Designing a nanobody against a RelE/ParE family toxin

The site on this target, a type II toxin-antitoxin system RelE/ParE family toxin from Meiothermus, poses a problem of mixed chemistry. Nonpolar side chains on its strands lie among acidic groups, with basic residues in a neighboring loop. A binder has to cover the greasy patches without stranding the charges beside them. All structures and outcomes here are computed, by building models of each interface and scoring them, and none is measured.

The target sequence: MRIRIPPGVRQQIESAILSQPSADASHRLRRLLNRTFREIELFPESGRKHNRHREDMRVVLVGNYRLLYLVDVEADEVILVSFVFAGLPGDALD

The starting nanobody, a VHH of 113 residues: DVQLQASGGGSVQAGGSLRLSCVASQNNILRYATGWYRQVPGSQRERVALIAPNGVINAGSVEGRFTISRDNAKNSIYLQMNNLKPEDSAVYYCRAYFLKTYWGQGTQVTVSS

Modelled complex:
Amino acid sequence: MRIRIPPGVRQQIESAILSQPSADASHRLRRLLNRTFREIELFPESGRKHNRHREDMRVVLVGNYRLLYLVDVEADEVILVSFVFAGLPGDALD
Amino acid sequence: DVQLQASGGGSVQAGGSLRLSCVASQNNILRYATGWYRQVPGSQRERVALIAPNGVINAGSVEGRFTISRDNAKNSIYLQMNNLKPEDSAVYYCRAYFLKTYWGQGTQVTVSS
């Protein structure tokens, strides 16, 4: 499935990369993201369900960040919803 | 039961405009990702536009012509369709991603040349 990245999520990803403590940490996060995107493109259903009542919403960890995405089988696409630090309380989508 | 009610379809000449509305029967159902899809008989349903908390996605075929919007106070989403073309003729459905996926019943759009 193709990955679609809304502008706000693109900004979240770039902010996360820029906020890393070193160039090496930025490189690692970027590599983890690229690997995660490839896995999602091949296996969109492999992410954990965000909760058991949201059938098409998935979450995966990328280093210290949560990547929330939805699977749109009608469009044959994955849509990224948020990319936030995993240590933060709550889910902005609840 | 959650229901989505789509309306605003009709017939227009090419170059015309229409505004589709979709009203949810319960509070906050349109809070997350919501969108408009269309289907021509014999074809698969295609996504036209989607609005999510962190941005909008439009299909390339409608880029610059269609605008999705959301009014949480009215529990509604809208699709403003400008510069309509005959190939935009379809049944248009609204969809919501909340606790599960919800679909509206659709509204017919017919664009004559």
């Amino acid at each position: 499935m193709r990955i679609r990245i809304p502008p706000g999520v693109r900004q979240q990803i770039e902010s996360a990369i820029l906020s890393q403590p070193s160039a090496d940490a930025s490189h690692r996060l970027r590599r983890l993201l690229n690997r995660t995107f490839r896995e999602i493109e091949l296996f969109p259903e492999s992410g954990r369900k965000h909760n058991r009542h949201r059938e098409d919403m998935r979450v995966v960890l990328v280093g210290n960040y949560r990547l929330l995405y939805l699977v749109d089988v009608e469009a044959d696409e994955v849509i990224l919803v948020s990319f936030v630090f995993a240590g933060l309380p709550g889910d902005a989508l609840d | 039961d959650v229901q989505l009610q789509a309306s605003g379809g009709g017939s227009v000449q090419a170059g015309g405009s229409l505004r589709l509305s979709c009203v949810a029967s319960q509070n906050n159902i349109l809070r997350y990702a919501t969108g408009w899809y269309r289907q021509v008989p014999g074809s698969q349903r295609e996504r036209v536009a989607l609005i999510a908390p962190n941005g909008v996605i439009n299909a390339g075929s409608v880029e610059g012509r269609f605008t999705i919007s959301r009014d949480n106070a009215k529990n509604s989403i809208y699709l403003q369709m400008n510069n309509l073309k005959p190939e935009d003729s379809a049944v248009y459905y609204c969809r919501a991603y909340f606790l599960k996926t919800y679909w509206g019943q659709g509204t017919q759009v017919t664009v004559s040349s």

Numbering runs sequentially along each chain and follows no antibody scheme. In the starting model, the binder's CDR2 loop lies over target P6, G8, V9 and I79, while CDR1 reaches target R54, L93 and D94. CDR3 and the framework face the target's acidic D56, D72, E74 and E77. Each step makes substitutions in the current lead, initially the starting design, and is compared with it.

Step 1 combines I57D in CDR2 with L99T in CDR3, and predicted affinity is far lower. Binder I57 had rested against target R4, P6 and I79, whereas L99 only grazed the loop from target H53 to E55. The variant has no reliable pose, so its contacts cannot be read. Placing a carboxylate on a largely nonpolar patch is a plausible cost, but the two substitutions cannot be separated. Neither is kept.

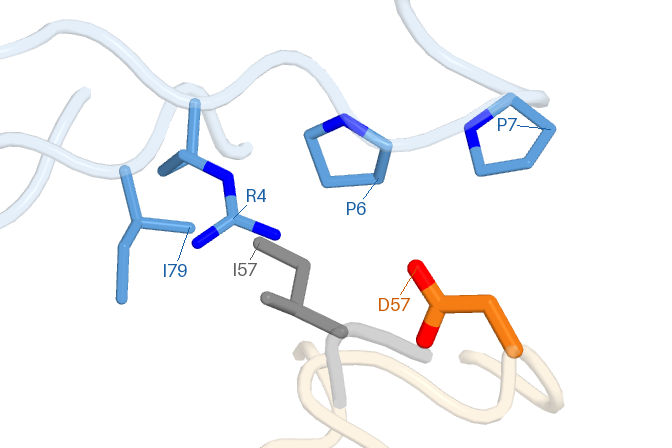
I57D, with the variant laid onto the earlier design's pose, showing the old side chain in gray, the new one in orange and target R4, P6, P7 and I79 in blue. In every panel, a dashed line is a polar contact in that particular model; the description keeps to bonds found in a majority of the models.

Step 2, L50F in CDR2, is expected to reduce affinity greatly. The leucine sat against target I79, and with phenylalanine the model again finds no dependable pose. Both side chains are hydrophobic, so the likely difficulty is fitting a larger, rigid ring into this space. Leucine stays.

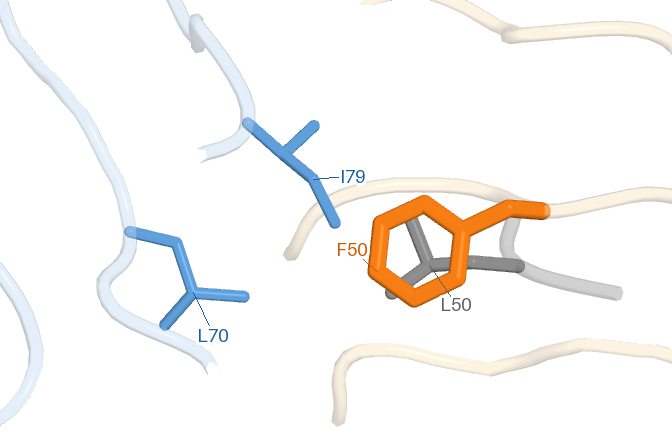
L50F beside target L70 and I79.

Step 3, A52V in CDR2, is predicted to bind more tightly. Alanine made no consistent contact, but valine reaches target P6. Its added methyl groups probably cover nonpolar surface on the proline ring. Farther away, binder Y32 and F98 now both meet target H53, and the F98 backbone hydrogen-bonds to it, so the gain may not be wholly local. This variant becomes the current lead.

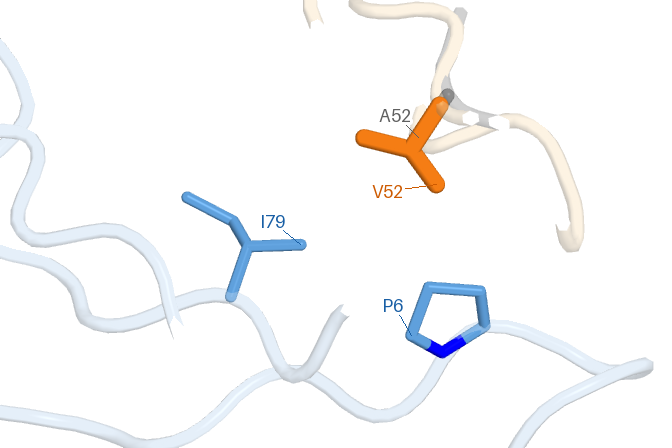
A52V beside target P6 and I79.

Step 4, F98A in CDR3, scores about level with the current lead. The phenylalanine's ring contact and backbone hydrogen bond with target H53 give way to a glancing approach to H53 and R54. A contact can evidently appear in a model while adding little to predicted affinity. F98 is retained.

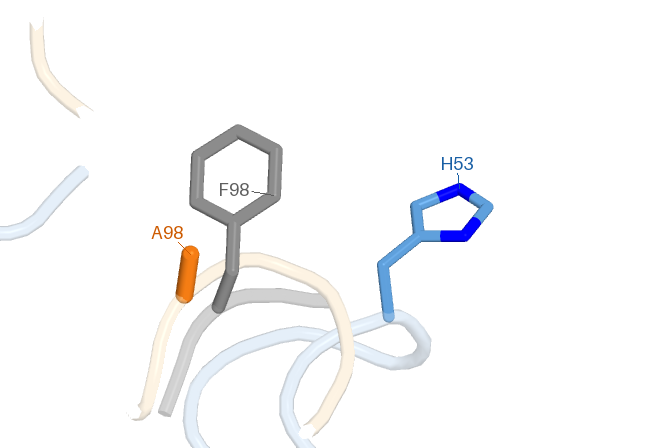
F98A beside target H53.

With Y97D in CDR3, step 5 scores below the current lead. Tyrosine lay across target D56 and L70. Aspartate gives up that cover and puts a negative charge near D56, and both effects probably count against it. Binder L50 also loses its contact with target I79, and binder Y32 shifts from target H53 to R54. The substitution is dropped.

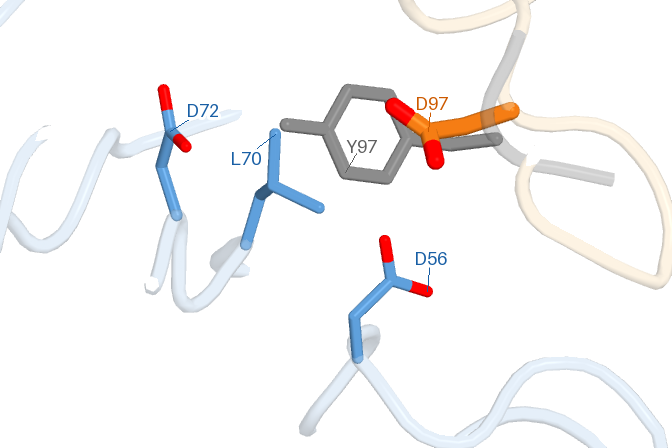
Y97D among target D56, L70 and D72.

Step 6 pairs L99D with T101S, both in CDR3, and is expected to enhance affinity. Binder L99 had touched target R52, while the aspartate only skims the loop from R52 to E55. Serine keeps what threonine had, a backbone hydrogen bond to target E55 and a hydrogen bond to D56. An acid may suit the partly basic loop, but no new bond explains the gain, and neither substitution can take the credit alone. Both enter the current lead.

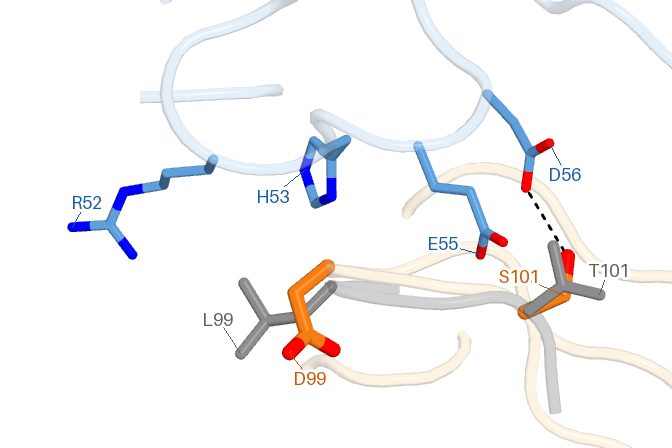
L99D and T101S with target R52, H53, E55 and D56.

Step 7 introduces Y97K and S101H in CDR3, and the variant is predicted to bind much more weakly. Lysine forms salt bridges with target D56 and D72, but abandons the tyrosine's contact with L70. Histidine loses the serine's hydrogen bonds to target E55 and D56. In the framework, binder Y37 lets go of target D72 and E74, although binder R95 gains a bridge to E74. New charge pairs apparently fail to repay these losses, and both substitutions are discarded.

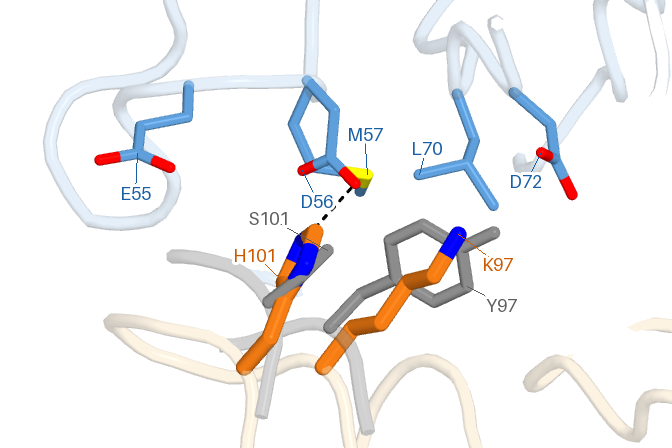
Y97K and S101H with target E55, D56, M57, L70 and D72.

In step 8, R95N in CDR3 gives a far lower predicted affinity. Arginine formed a salt bridge with target D72, whereas the short, neutral asparagine finds no stable partner. Binder Y32, F98 and K100 also lose contacts with target H53 or E55. This single substitution suggests that a long, positive side chain here helps seat CDR3 against the acidic surface. R95 remains.

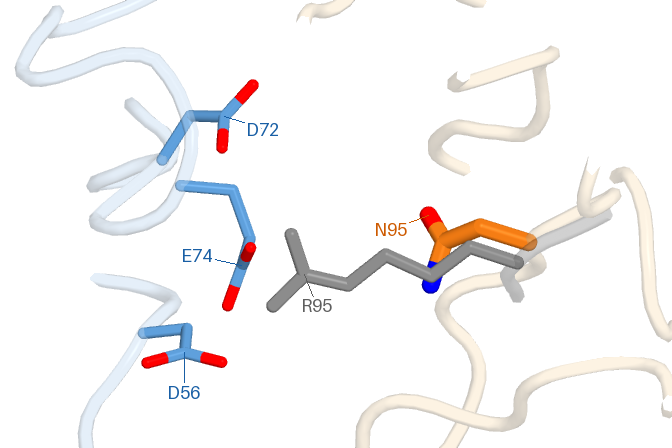
R95N near target D56, D72 and E74.

Step 9, G55S in CDR2, scores far below the current lead. Glycine only brushed target P6 and P7, while serine touches P6 and hydrogen-bonds to the backbone of G8. However, neighboring binder N54 loses its own backbone hydrogen bond with target G8 and its contact with V9. Glycine allows backbone shapes that other residues resist, and it may be what lets this loop position N54. The glycine is kept.

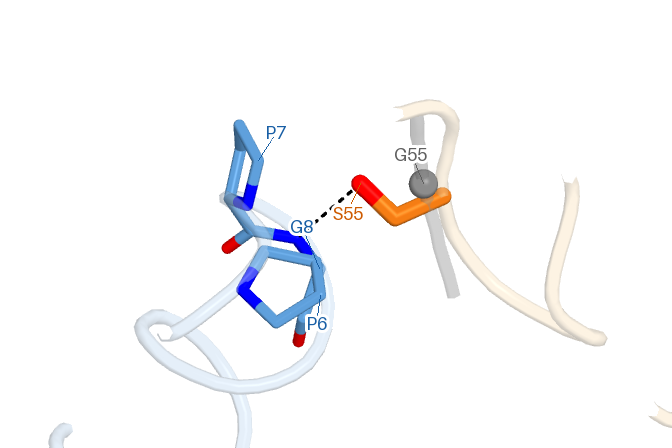
G55S beside target P6, P7 and G8.

Step 10 joins Y32F in CDR1 to F98G in CDR3, leaving predicted affinity about unchanged. Tyrosine lay against target H53, A92 and L93 and hydrogen-bonded to the A92 backbone. Phenylalanine keeps L93 and otherwise settles against target R54, M57 and V81. Glycine gives up the hold of F98 on target H53, and binder S101 loses its bond to D56. New nonpolar contacts may offset the losses, but the pair is not adopted.

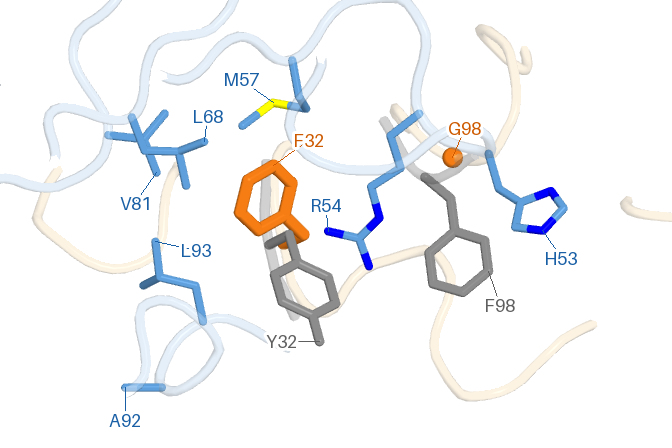
Y32F and F98G with target H53, R54, M57, V81, A92 and L93.

Step 11, Y97N in CDR3, is expected to reduce affinity. Asparagine still touches target L70 and hydrogen-bonds to D56, in place of the tyrosine's bond to D72. Binder R95 gains a salt bridge to D56, but contacts with target H53 and E55 fall away. Since this side chain is neutral and still falls short, charge repulsion is probably not the whole story of step 5. The ring's broad surface seems to matter, and Y97 stays.

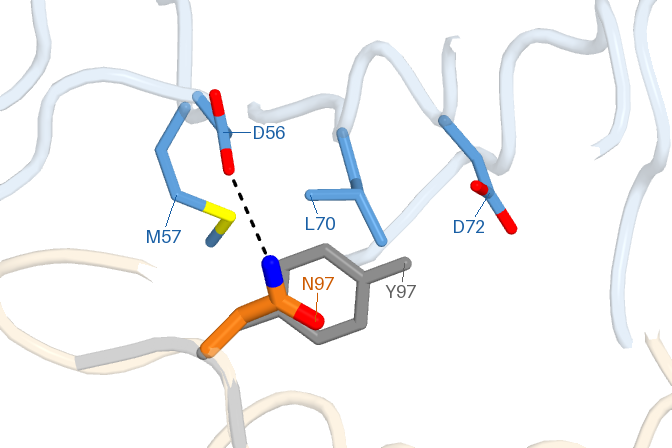
Y97N among target D56, M57, L70 and D72.

Step 12 brings Y32W in CDR1 and D99T in CDR3, and scores much the same as the current lead. Tryptophan keeps the contacts with target H53 and L93, exchanging A92 for D94. Threonine, like aspartate, stays at the fringe of the target loop from R52 to E55. With step 10, this suggests that binder position 32 accepts different aromatic rings, and it gives no sign that position 99 needs a charge. The current lead stands.

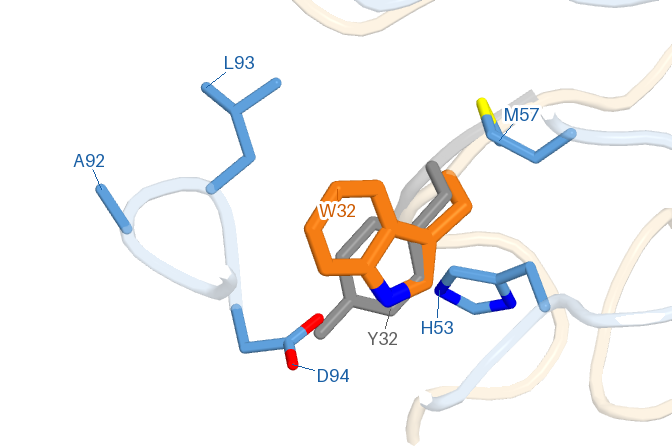
Y32W with target H53, M57, A92, L93 and D94.

For step 13, Y32P in CDR1 with Y97K in CDR3, predicted affinity is much lower. Proline loses the tyrosine's contacts with target H53, A92 and L93 and scarcely reaches R54. Lysine this time lies along target D56 and L70 and forms a salt bridge with D56, but the hydrogen bond to D72 is gone. Two aromatic rings leave together, so the cost cannot be assigned to either. Neither substitution is carried forward.

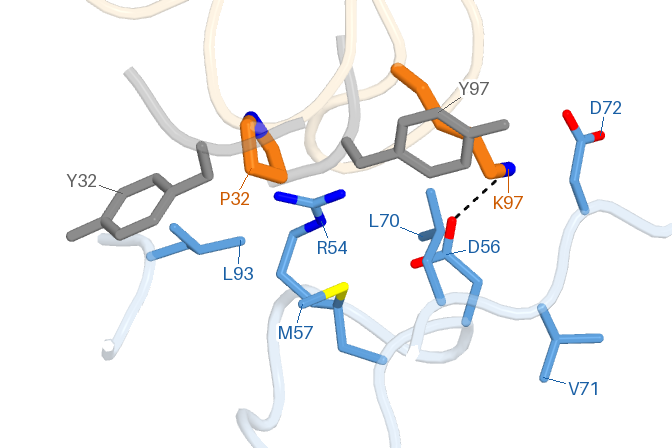
Y32P and Y97K with target R54, D56, L70, D72 and L93.

Step 14, I57L in CDR2 with Y97L in CDR3, is predicted to bind far more weakly. At binder position 57, leucine keeps target R4 and P6 and adds I79. At 97, it keeps only L70, losing D56 and D72, and contacts elsewhere with target H53 and E55 also disappear. Hydrophobic character alone appears insufficient at one or both positions, and the pair is set aside.

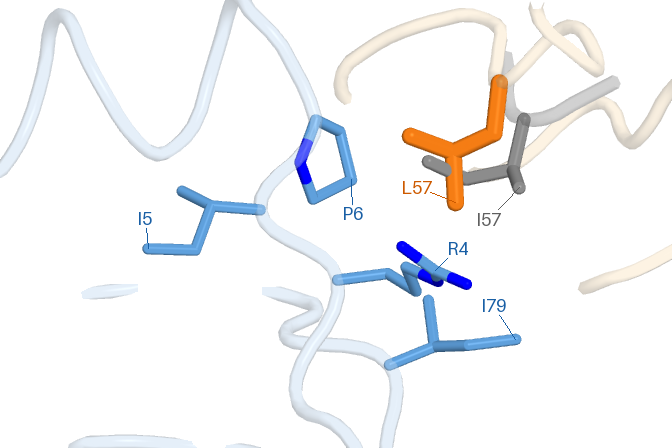
I57L beside target R4, I5, P6 and I79.

Step 15, Y97F in CDR3, scores above the current lead. Removing the hydroxyl removes the hydrogen bond to target D72, yet the ring still covers D56 and L70 and now rests against D72 too. The ring therefore seems to be the valuable part, consistent with all the nonaromatic variants here. The hydroxyl may not have repaid the cost of leaving water, particularly as binder Y37, R47 and R95 offer D72 other partners. F97 joins the current lead.

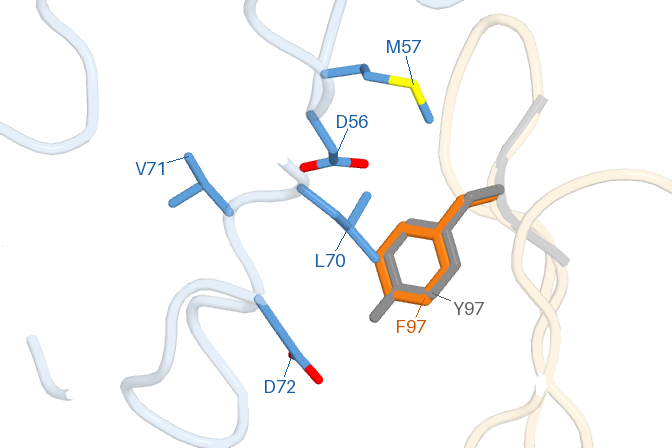
Y97F among target D56, M57, L70, V71 and D72.

Step 16, I57P in CDR2, is expected to reduce affinity sharply. Isoleucine leaned on target R4 and P6, and proline is left almost out of reach of both. Binder Y32 and F98 lose target H53 as well. Proline shortens the side chain's reach and constrains the backbone, either of which could unsettle the pose. I57 is retained.

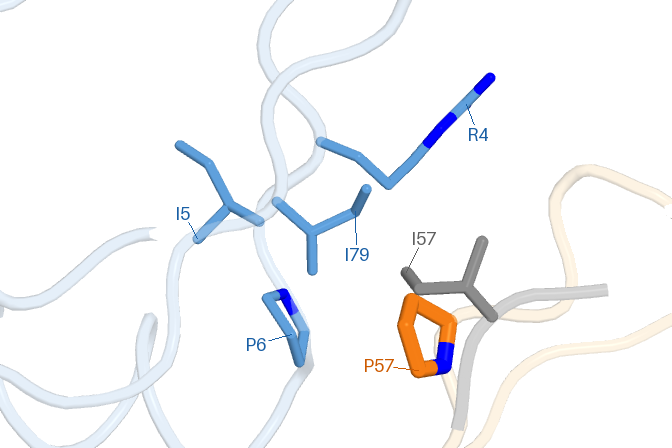
I57P beside target R4, I5, P6 and I79.

Step 17 combines I57F in CDR2 with F97Y in CDR3, and scores far below the current lead. The ring at 57 adds target I5 and I79 to R4 and P6, but binder R47 loses I79 and F98 loses H53. The restored tyrosine covers target D56 and L70 without engaging D72. Undoing step 15 probably explains part of the drop, and its size suggests that the bulk at 57 also costs something. Both substitutions are rejected.

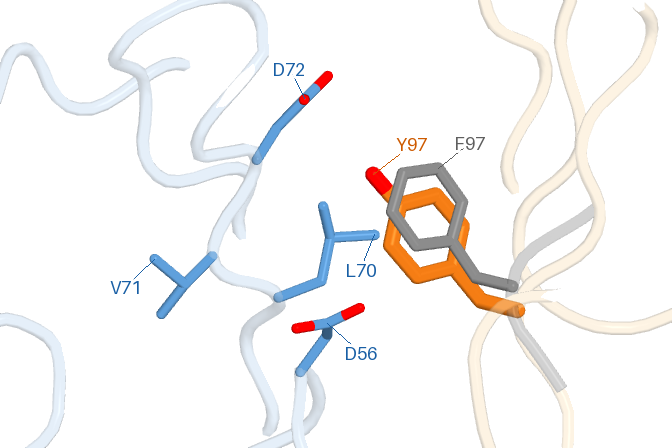
F97Y among target D56, L70, V71 and D72.

Step 18 tries F98A in CDR3 again, now in the newer lead, and predicted affinity is essentially the same. The ring's contact with target H53 goes, while the backbone hydrogen bond survives. As in step 4, the side chain looks dispensable, and the current lead is unchanged.

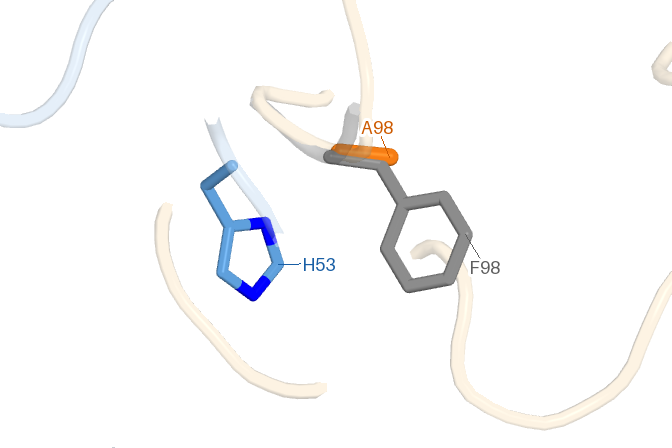
F98A next to target H53.

The best design overall is the lead from step 15, carrying A52V, Y97F, L99D and T101S. Its predicted affinity is far higher than that of the starting nanobody, and its interface is modelled with confidence.

The final sequence: DVQLQASGGGSVQAGGSLRLSCVASQNNILRYATGWYRQVPGSQRERVALIVPNGVINAGSVEGRFTISRDNAKNSIYLQMNNLKPEDSAVYYCRAFFDKSYWGQGTQVTVSS

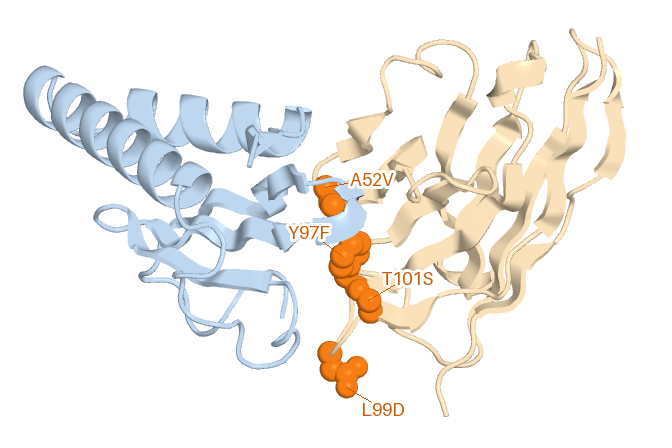
The whole final complex, with the target in pale blue, the binder in pale orange and the side chains that differ from the start as orange spheres.

Against this target, the predictions favor a binder with an aromatic ring at 97, best as phenylalanine, over target D56, L70 and D72, and an arginine at 95 paired with D72. Around target P6 and I79 they favor aliphatic side chains of modest size, namely binder L50, V52 and I57, with G55 leaving N54 able to meet the target backbone at G8. Binder Y37, R45, R47 and W103 also engage the acidic patch in the model, although none was varied.

Evidence from paired substitutions more tentatively favors an aromatic residue at binder position 32, against target L93, and a small hydroxyl side chain at 101, beside target D56. Positions 98 and 99 appear tolerant. The predictions argue against small polar or charged residues at 97, loss of the arginine at 95, a ring at 50, serine at 55 and proline at 57. They also give no support to gaining a hydrogen bond or salt bridge at the expense of the contacts around it.